Editing a nanobody against a DUF2199 protein

The target is a DUF2199 domain-containing protein from Mucilaginibacter, and the sequence used may cover just one domain of it.

Target sequence: MGAFNILKTEIPCINCNKLFPVEIQFKFGFKRQLKYQLYEKIIRTDGEDKGKGDIGAPNLPAVNVYGIAENAVCPYCSFFNPEEFDIRVEYDVLKKVNVMKDYQRYLSGNEGNYYEI

Starting nanobody (VHH) sequence: QVQLQESGGGLVQAGGSLRLSCAASGRTFILKPMGWFRQAPGKEREFVAAVRLSNGKTYYADSVKGRFTISRDNAKNTVFLQMNSLKPEDTAVYYCAGAEDRFIARSAKDYDYWGKGTQVTVSS

Predicted starting complex, target first:
């Protein structure tokens, strides 16, 4: 289970408020180390598979997807930022990223990868 | 390339405490989270607790939150599970697990390395 997708975005440092780049790993949709930016639509398998091996049903109205950054150190002030995020996805579109609010919501199903809002 | 060895299991009365240890050896630098699962007779293996080795953040199943504490000693490549206020429902084989993936692995199939397990029995 090493395959994941990557969201490339910027987050504000909680210490100095400057935006800095992060790569957030997540497991939703077709997992093939695909790289995304915000506002892009999650790629799903089509043809004979029709999303059969994908994570999450297609076009769910709203979900939070579990995201984890590899090293969220602010390059400006060296502060160690939170590494876990809620990635909001609506109808398979990556809408926004927030520092994770409630890890417990991820414990109840979907192997911890997402929960429906 | 990683071996995990549990210790500290045993028989304890309800309300009592036990401390489990899990020592990692081999290529331990590849481990990202380590944690504990348990399996009672006739049930599926279930998540108990995990710790992210890079920063010490901890994660607990609701059934054990407030009673169990996971901790780590990175210098010794060891994680611990302090189990307090034990109940008969906590009776199970407890397994140490580790993963190379940074995701918080809550399903047993997300963990790459497993110990052999240690029995915890809580009598009423």
């Amino acid at each position: 289970m090493g395959a994941f997708n990557i969201l490339k975005t910027e987050i504000p440092c909680i210490n100095c408020n400057k935006l800095f780049p992060v790569e957030i790993q997540f497991k939703f949709g077709f997992k093939r180390q695909l790289k995304y930016q915000l506002y892009e639509k999650i790629i799903r398998t089509d043809g004979e598979d029709k999303g059969k091996g994908d994570i999450g049903a297609p076009n769910l109205p709203a979900v939070n997807v579990y995201g984890i950054a590899e090293n969220a150190v602010c390059p400006y002030c060296s502060f160690f930022n939170p590494e876990e995020f809620d990635i909001r996805v609506e109808y398979d579109v990556l809408k926004k990223v927030n520092v994770m609010k409630d890890y417990q919501r991820y414990l109840s199903g979907n192997e911890g990868n997402y929960y429906e809002i | 390339q990683v071996q995990l060895q549990e210790s500290g299991g045993g028989l304890v009365q309800a309300g009592g405490s036990l401390r489990l240890s899990c020592a990692a050896s081999g290529r331990t630098f590849i481990l990202k989270p380590m944690g504990w699962f348990r399996q009672a007779p006739g049930k599926e293996r279930e998540f108990v607790a995990a710790v992210r080795l890079s920063n010490g953040k901890t994660y607990y199943a609701d059934s054990v939150k407030g009673r169990f504490t996971i901790s780590r000693d990175n210098a010794k490549n060891t994680v611990f599970l302090q189990m307090n206020s034990l109940k008969p429902e906590d009776t199970a084989v407890y397994y140490c697990a580790g993963a190379e993936d940074r995701f918080i692995a809550r399903s047993a199939k997300d963990y790459d390395y497993w110990g052999k397990g240690t029995q915890v029995t809580v009598s009423s």

The site on the target combines strand residues (including Tyr66, Ile68 and Glu84), a helix carrying Tyr103 and Gln104, and loop residues such as Lys27, Leu107 and Glu111. The nanobody meets it with CDR2, CDR3 and part of its framework. Numbering runs sequentially along each chain and follows no antibody scheme.

All structures and outcomes here are computed, so every statement about binding is a prediction from a modeled interface, not a measurement. Each variant carries edits to the nanobody and is compared with the parent, the best design so far.

1. Arg102→Met and Arg106→Asp, both in CDR3, come out behind in the prediction. In the parent, Arg102 lies against target Ile68 and Glu70, hydrogen-bonds to the Ala69 backbone and forms a salt bridge with Glu83. Arg106 hydrogen-bonds to target Tyr103 and the Gly112 backbone and touches Leu107. The variant cannot be placed reliably on the target, and either edit could be responsible.

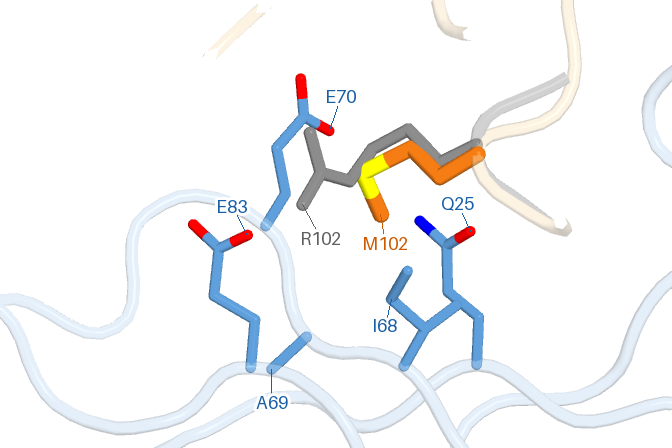
Arg102→Met near target Ile68, Ala69, Glu70 and Glu83, with the old side chain gray, the new one orange and target residues blue. Dashes in these pictures mark polar contacts in a single prediction; the discussion ignores those that don't recur across predictions.

2. With Asn55→Ser in CDR2 and Phe103→Tyr in CDR3, predicted affinity decreases. Asn55 only grazes target Glu83, whereas Phe103 nestles among target Phe4, Gln25, Phe26, Lys27, Tyr66 and Ile68. No dependable binding arrangement emerges. An added hydroxyl may be hard to fit into that enclosed, partly nonpolar spot, although the two edits are not separated.

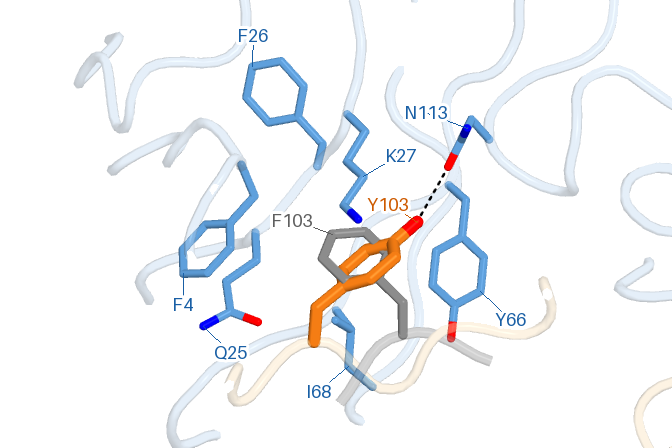
Phe103→Tyr among target Phe4, Gln25, Phe26, Lys27, Tyr66 and Ile68.

3. Pairing Asp101→Gln with Phe103→His in CDR3 also lowers predicted affinity. Glutamine lacks the charge for Asp101's salt bridge to target Lys27, and histidine is smaller and more polar than the phenylalanine it replaces. Either could explain why the modeled complex becomes uncertain.

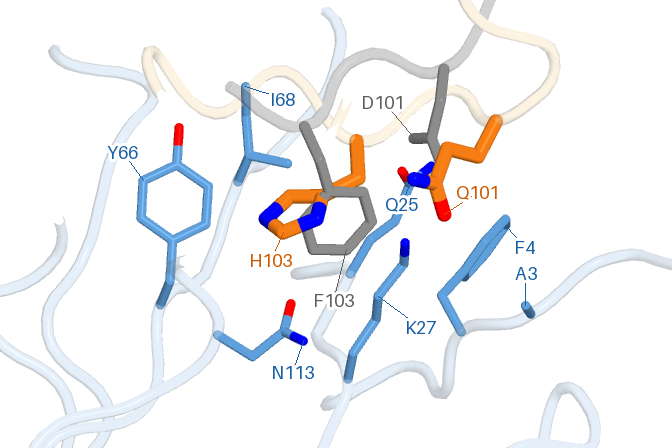
Phe103→His and Asp101→Gln near target Phe4, Lys27, Tyr66 and Ile68.

4. Asp101→Val, alone in CDR3, comes out behind in the prediction. Valine offers target Lys27 neither a charge nor a hydrogen-bond acceptor, and the nanobody's position is left unresolved. This suggests that the salt bridge matters. The starting design is still the parent.

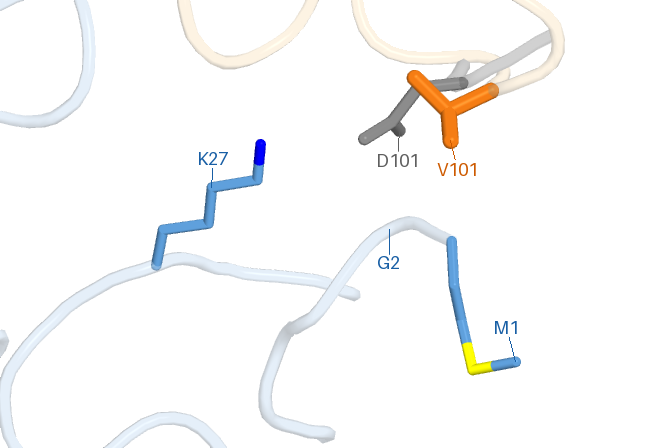
Asp101→Val beside target Met1, Gly2 and Lys27.

5. Arg106→Asp, alone in CDR3, comes out far ahead in the prediction and becomes the parent. Aspartate keeps the contact with target Leu107 and the hydrogen bond to the Gly112 backbone, but gives up arginine's contacts with target Tyr103. Elsewhere, the nanobody's framework Asp62 gains a hydrogen bond to target Gln104. The shorter side chain may let the nanobody seat better, though these contacts do not fully explain so large a gain. In hindsight, Arg102→Met is the likely liability in variant 1.

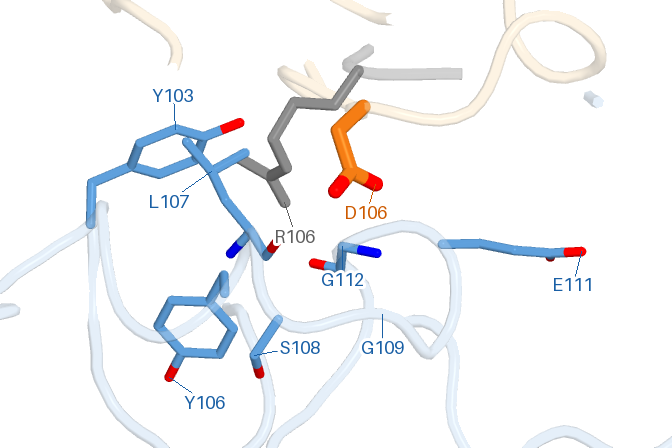
Arg106→Asp near target Tyr103, Leu107, Glu111 and Gly112.

6. After Ile104→Leu in CDR3, predicted affinity decreases sharply. Ile104 rests against target Tyr103 and makes backbone-mediated hydrogen bonds with target Tyr66 and Tyr103. With leucine, no trustworthy complex is found. The two side chains are isomers, so shape is the likely issue: branching next to the backbone may help hold the loop in position for those bonds.

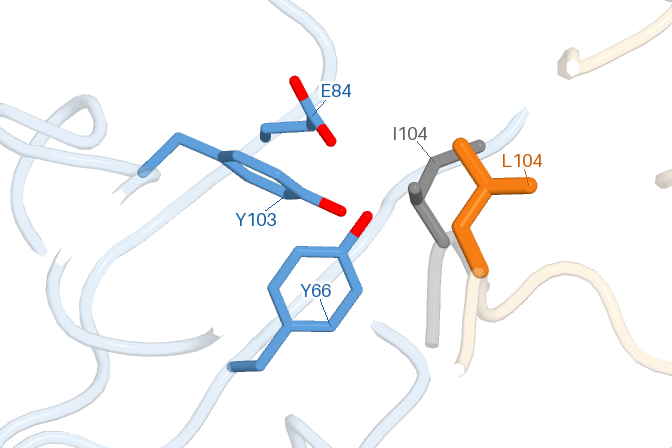
Ile104→Leu near target Tyr66, Glu84 and Tyr103.

7. Lys57→Arg in CDR2 together with Ala105→Ser in CDR3 falls far behind in the prediction. In the parent, Lys57 forms a salt bridge with target Glu84, while Ala105 only brushes target Tyr103 and Glu111. Both edits look conservative, yet the variant has no well-defined placement, and this pair alone cannot show which is responsible.

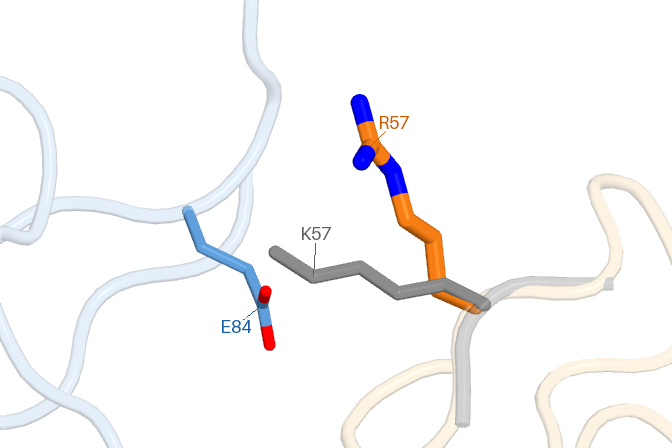
Lys57→Arg beside target Glu84, with the variant overlaid on the parent's pose.

8. Lys32→Ser in CDR1 and Leu53→Trp in CDR2 bring a large decrease in predicted affinity. Neither original residue touches the target consistently, so the contacts do not explain why the modeled binding becomes unreliable. An indirect effect on loop shape, perhaps from the bulky tryptophan, is possible.

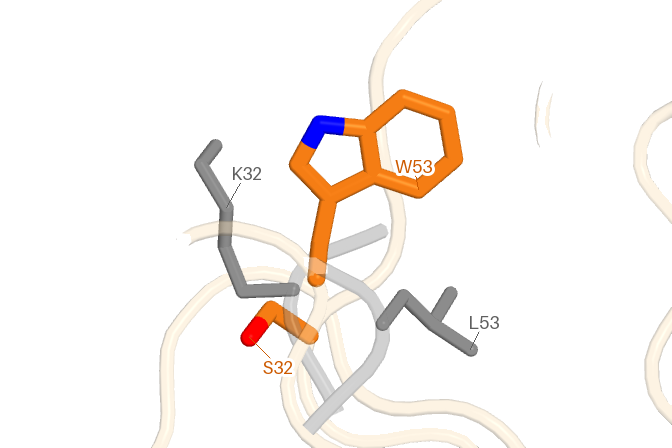
Lys32→Ser and Leu53→Trp, with no target residue near enough to draw.

9. The variant with Tyr59→Arg in CDR2 and Arg102→Leu in CDR3 comes out far behind in the prediction. Tyr59 hydrogen-bonds to target Glu84 and lays its ring against Glu84 and Tyr103 of the target. Leucine at 102, like methionine earlier, cannot supply arginine's polar links to target Ala69 and Glu83. No convincing complex forms in the model, and the loss cannot be assigned to one edit.

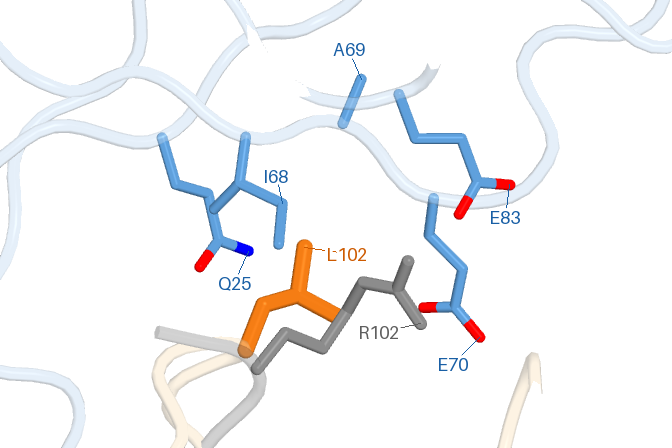
Arg102→Leu near target Ile68, Ala69, Glu70 and Glu83.

10. With only Lys57→Arg in CDR2, predicted affinity decreases steeply. The positive charge is retained, but the placement is again uncertain. Target Glu84 already engages the nanobody's Arg52 and Tyr59, so a broad guanidinium group may not fit where lysine's compact amine does. This edit is enough to account for variant 7.

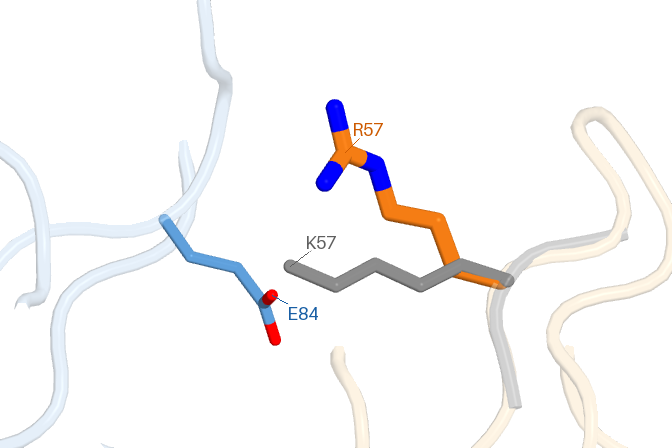
Lys57→Arg next to target Glu84, with the variant superposed on the parent's pose.

11. Asp101→Leu in CDR3 lands far behind in the prediction. Like valine, leucine cannot pair with target Lys27, and the model settles on no clear complex. Every replacement tried here removes the negative charge, which points to a need for an acidic side chain.

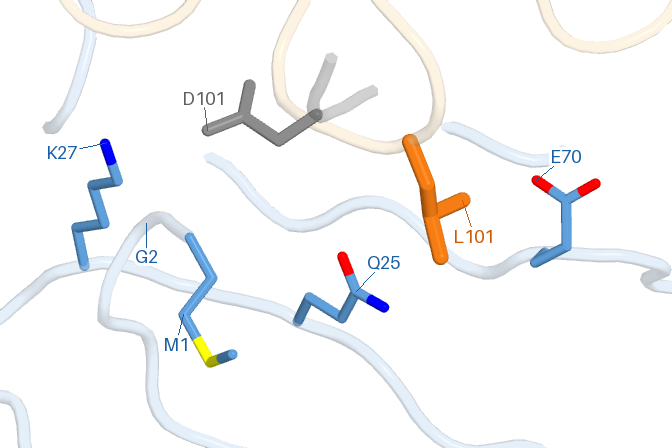
Asp101→Leu near target Gln25, Lys27 and Glu70.

12. Arg52→Lys in CDR2 plus Ser107→Arg in CDR3 greatly decreases predicted affinity. Arg52 both hydrogen-bonds to target Tyr66 and forms a salt bridge with target Glu84, while Ser107 sits against target Glu111. Lysine may be unable to span both partners, or arginine may be too large at 107. The variant's binding geometry is too uncertain to say which. The parent remains variant 5.

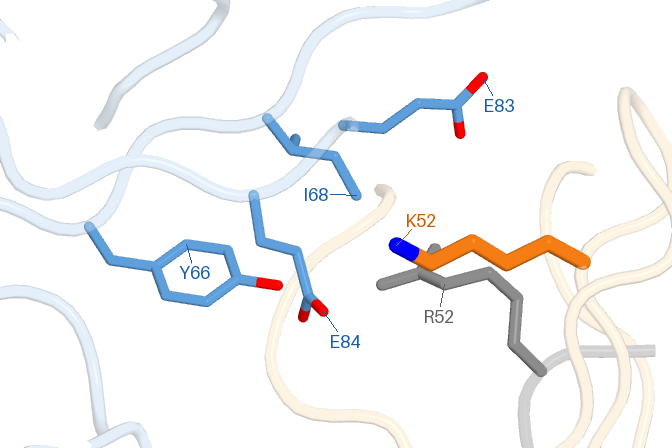
Arg52→Lys near target Tyr66, Ile68, Glu83 and Glu84.

13. With Asp110→Asn in CDR3, predicted affinity increases, and the edit joins the parent. Asp110 holds a negative charge close to target Glu111. Asparagine is similar in size but neutral, and makes only a glancing contact with target Lys27. The gain therefore probably comes from relieving repulsion.

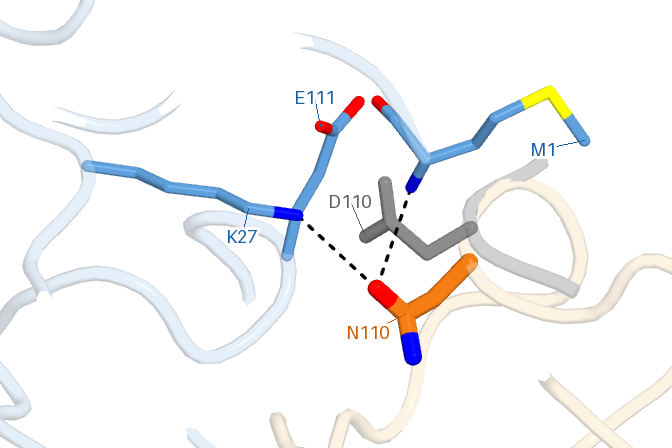
Asp110→Asn near target Met1, Lys27 and Glu111.

14. Lys32→Ser in CDR1 combined with Ala105→Ser in CDR3 comes out ahead in the prediction, and both edits are carried forward. Position 32 still makes no consistent target contact. Ser105, however, hydrogen-bonds to the backbone of target Glu111, where alanine made only a light touch. That bond is a plausible cause, although neither edit is tested alone. The result also makes Leu53→Trp the stronger suspect in variant 8.

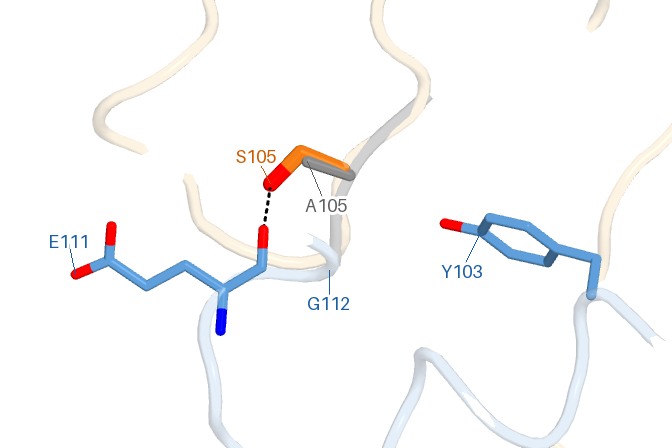
Ala105→Ser near target Tyr103, Glu111 and Gly112.

15. Asp106→Arg, which restores the original CDR3 residue, comes out far behind in the prediction. Where aspartate touches target Leu107, arginine now lies against target Tyr103 and forms a salt bridge with target Glu84. The nanobody's Asn110 also gains a hydrogen bond to target Lys27. However, three nanobody contacts disappear: Phe47 with target Leu107, Arg52's hydrogen bond to target Tyr66, and Tyr60's backbone-mediated hydrogen bond with target Gln104. The long side chain appears to shift the interface, costing more than its new salt bridge returns.

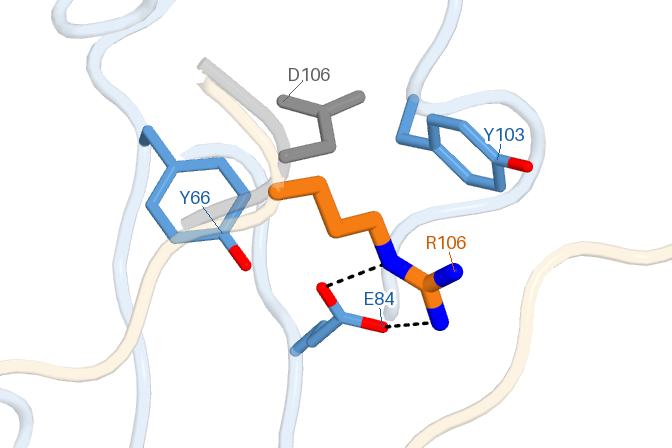
Asp106→Arg near target Tyr66, Glu84 and Tyr103, with the parent overlaid on the new pose.

The best design overall is variant 14, carrying Lys32→Ser, Ala105→Ser, Arg106→Asp and Asp110→Asn. It comes out far ahead of the starting nanobody in the prediction, and its interface is modeled with confidence.

Final sequence: QVQLQESGGGLVQAGGSLRLSCAASGRTFILSPMGWFRQAPGKEREFVAAVRLSNGKTYYADSVKGRFTISRDNAKNTVFLQMNSLKPEDTAVYYCAGAEDRFISDSAKNYDYWGKGTQVTVSS

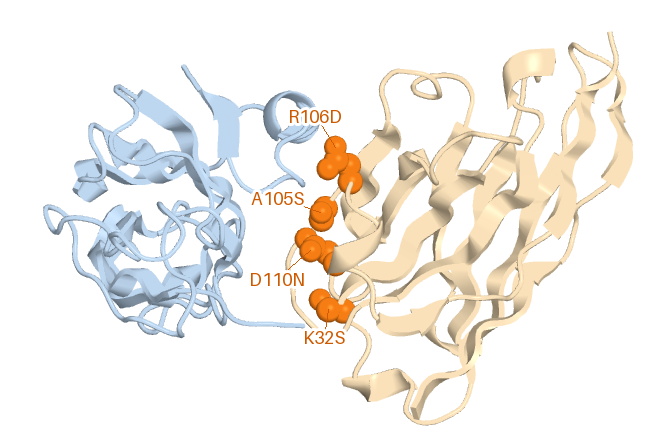
The whole final complex, with the target pale blue, the nanobody pale orange and side chains that differ from the start shown as orange spheres.

The predictions favor a CDR3 that pairs Asp101 with target Lys27 and sets the branched Ile104 against target Tyr103. They also support keeping Arg102 opposite target Glu83 and the nonpolar ring of Phe103 among target Phe4, Phe26, Tyr66 and Ile68, though these two are only changed in pairs of edits. In CDR2, Arg52, Lys57 and Tyr59 converge on target Glu84, and lysine is specifically preferred to arginine at 57. Framework Phe47, Tyr60 and Asp62 extend the interface to target Leu107 and Gln104.

Around the target's Leu107 to Gly112 loop, the models prefer short polar side chains on the nanobody: aspartate at 106, neutral asparagine at 110 and probably serine at 105, with Lys109 supplying a salt bridge to target Glu111. They disfavor arginine at 106, a negative charge at 110, loss of the charge at 101, and even conservative-looking swaps at 57 and 104, where shape seems to count as much as chemical class.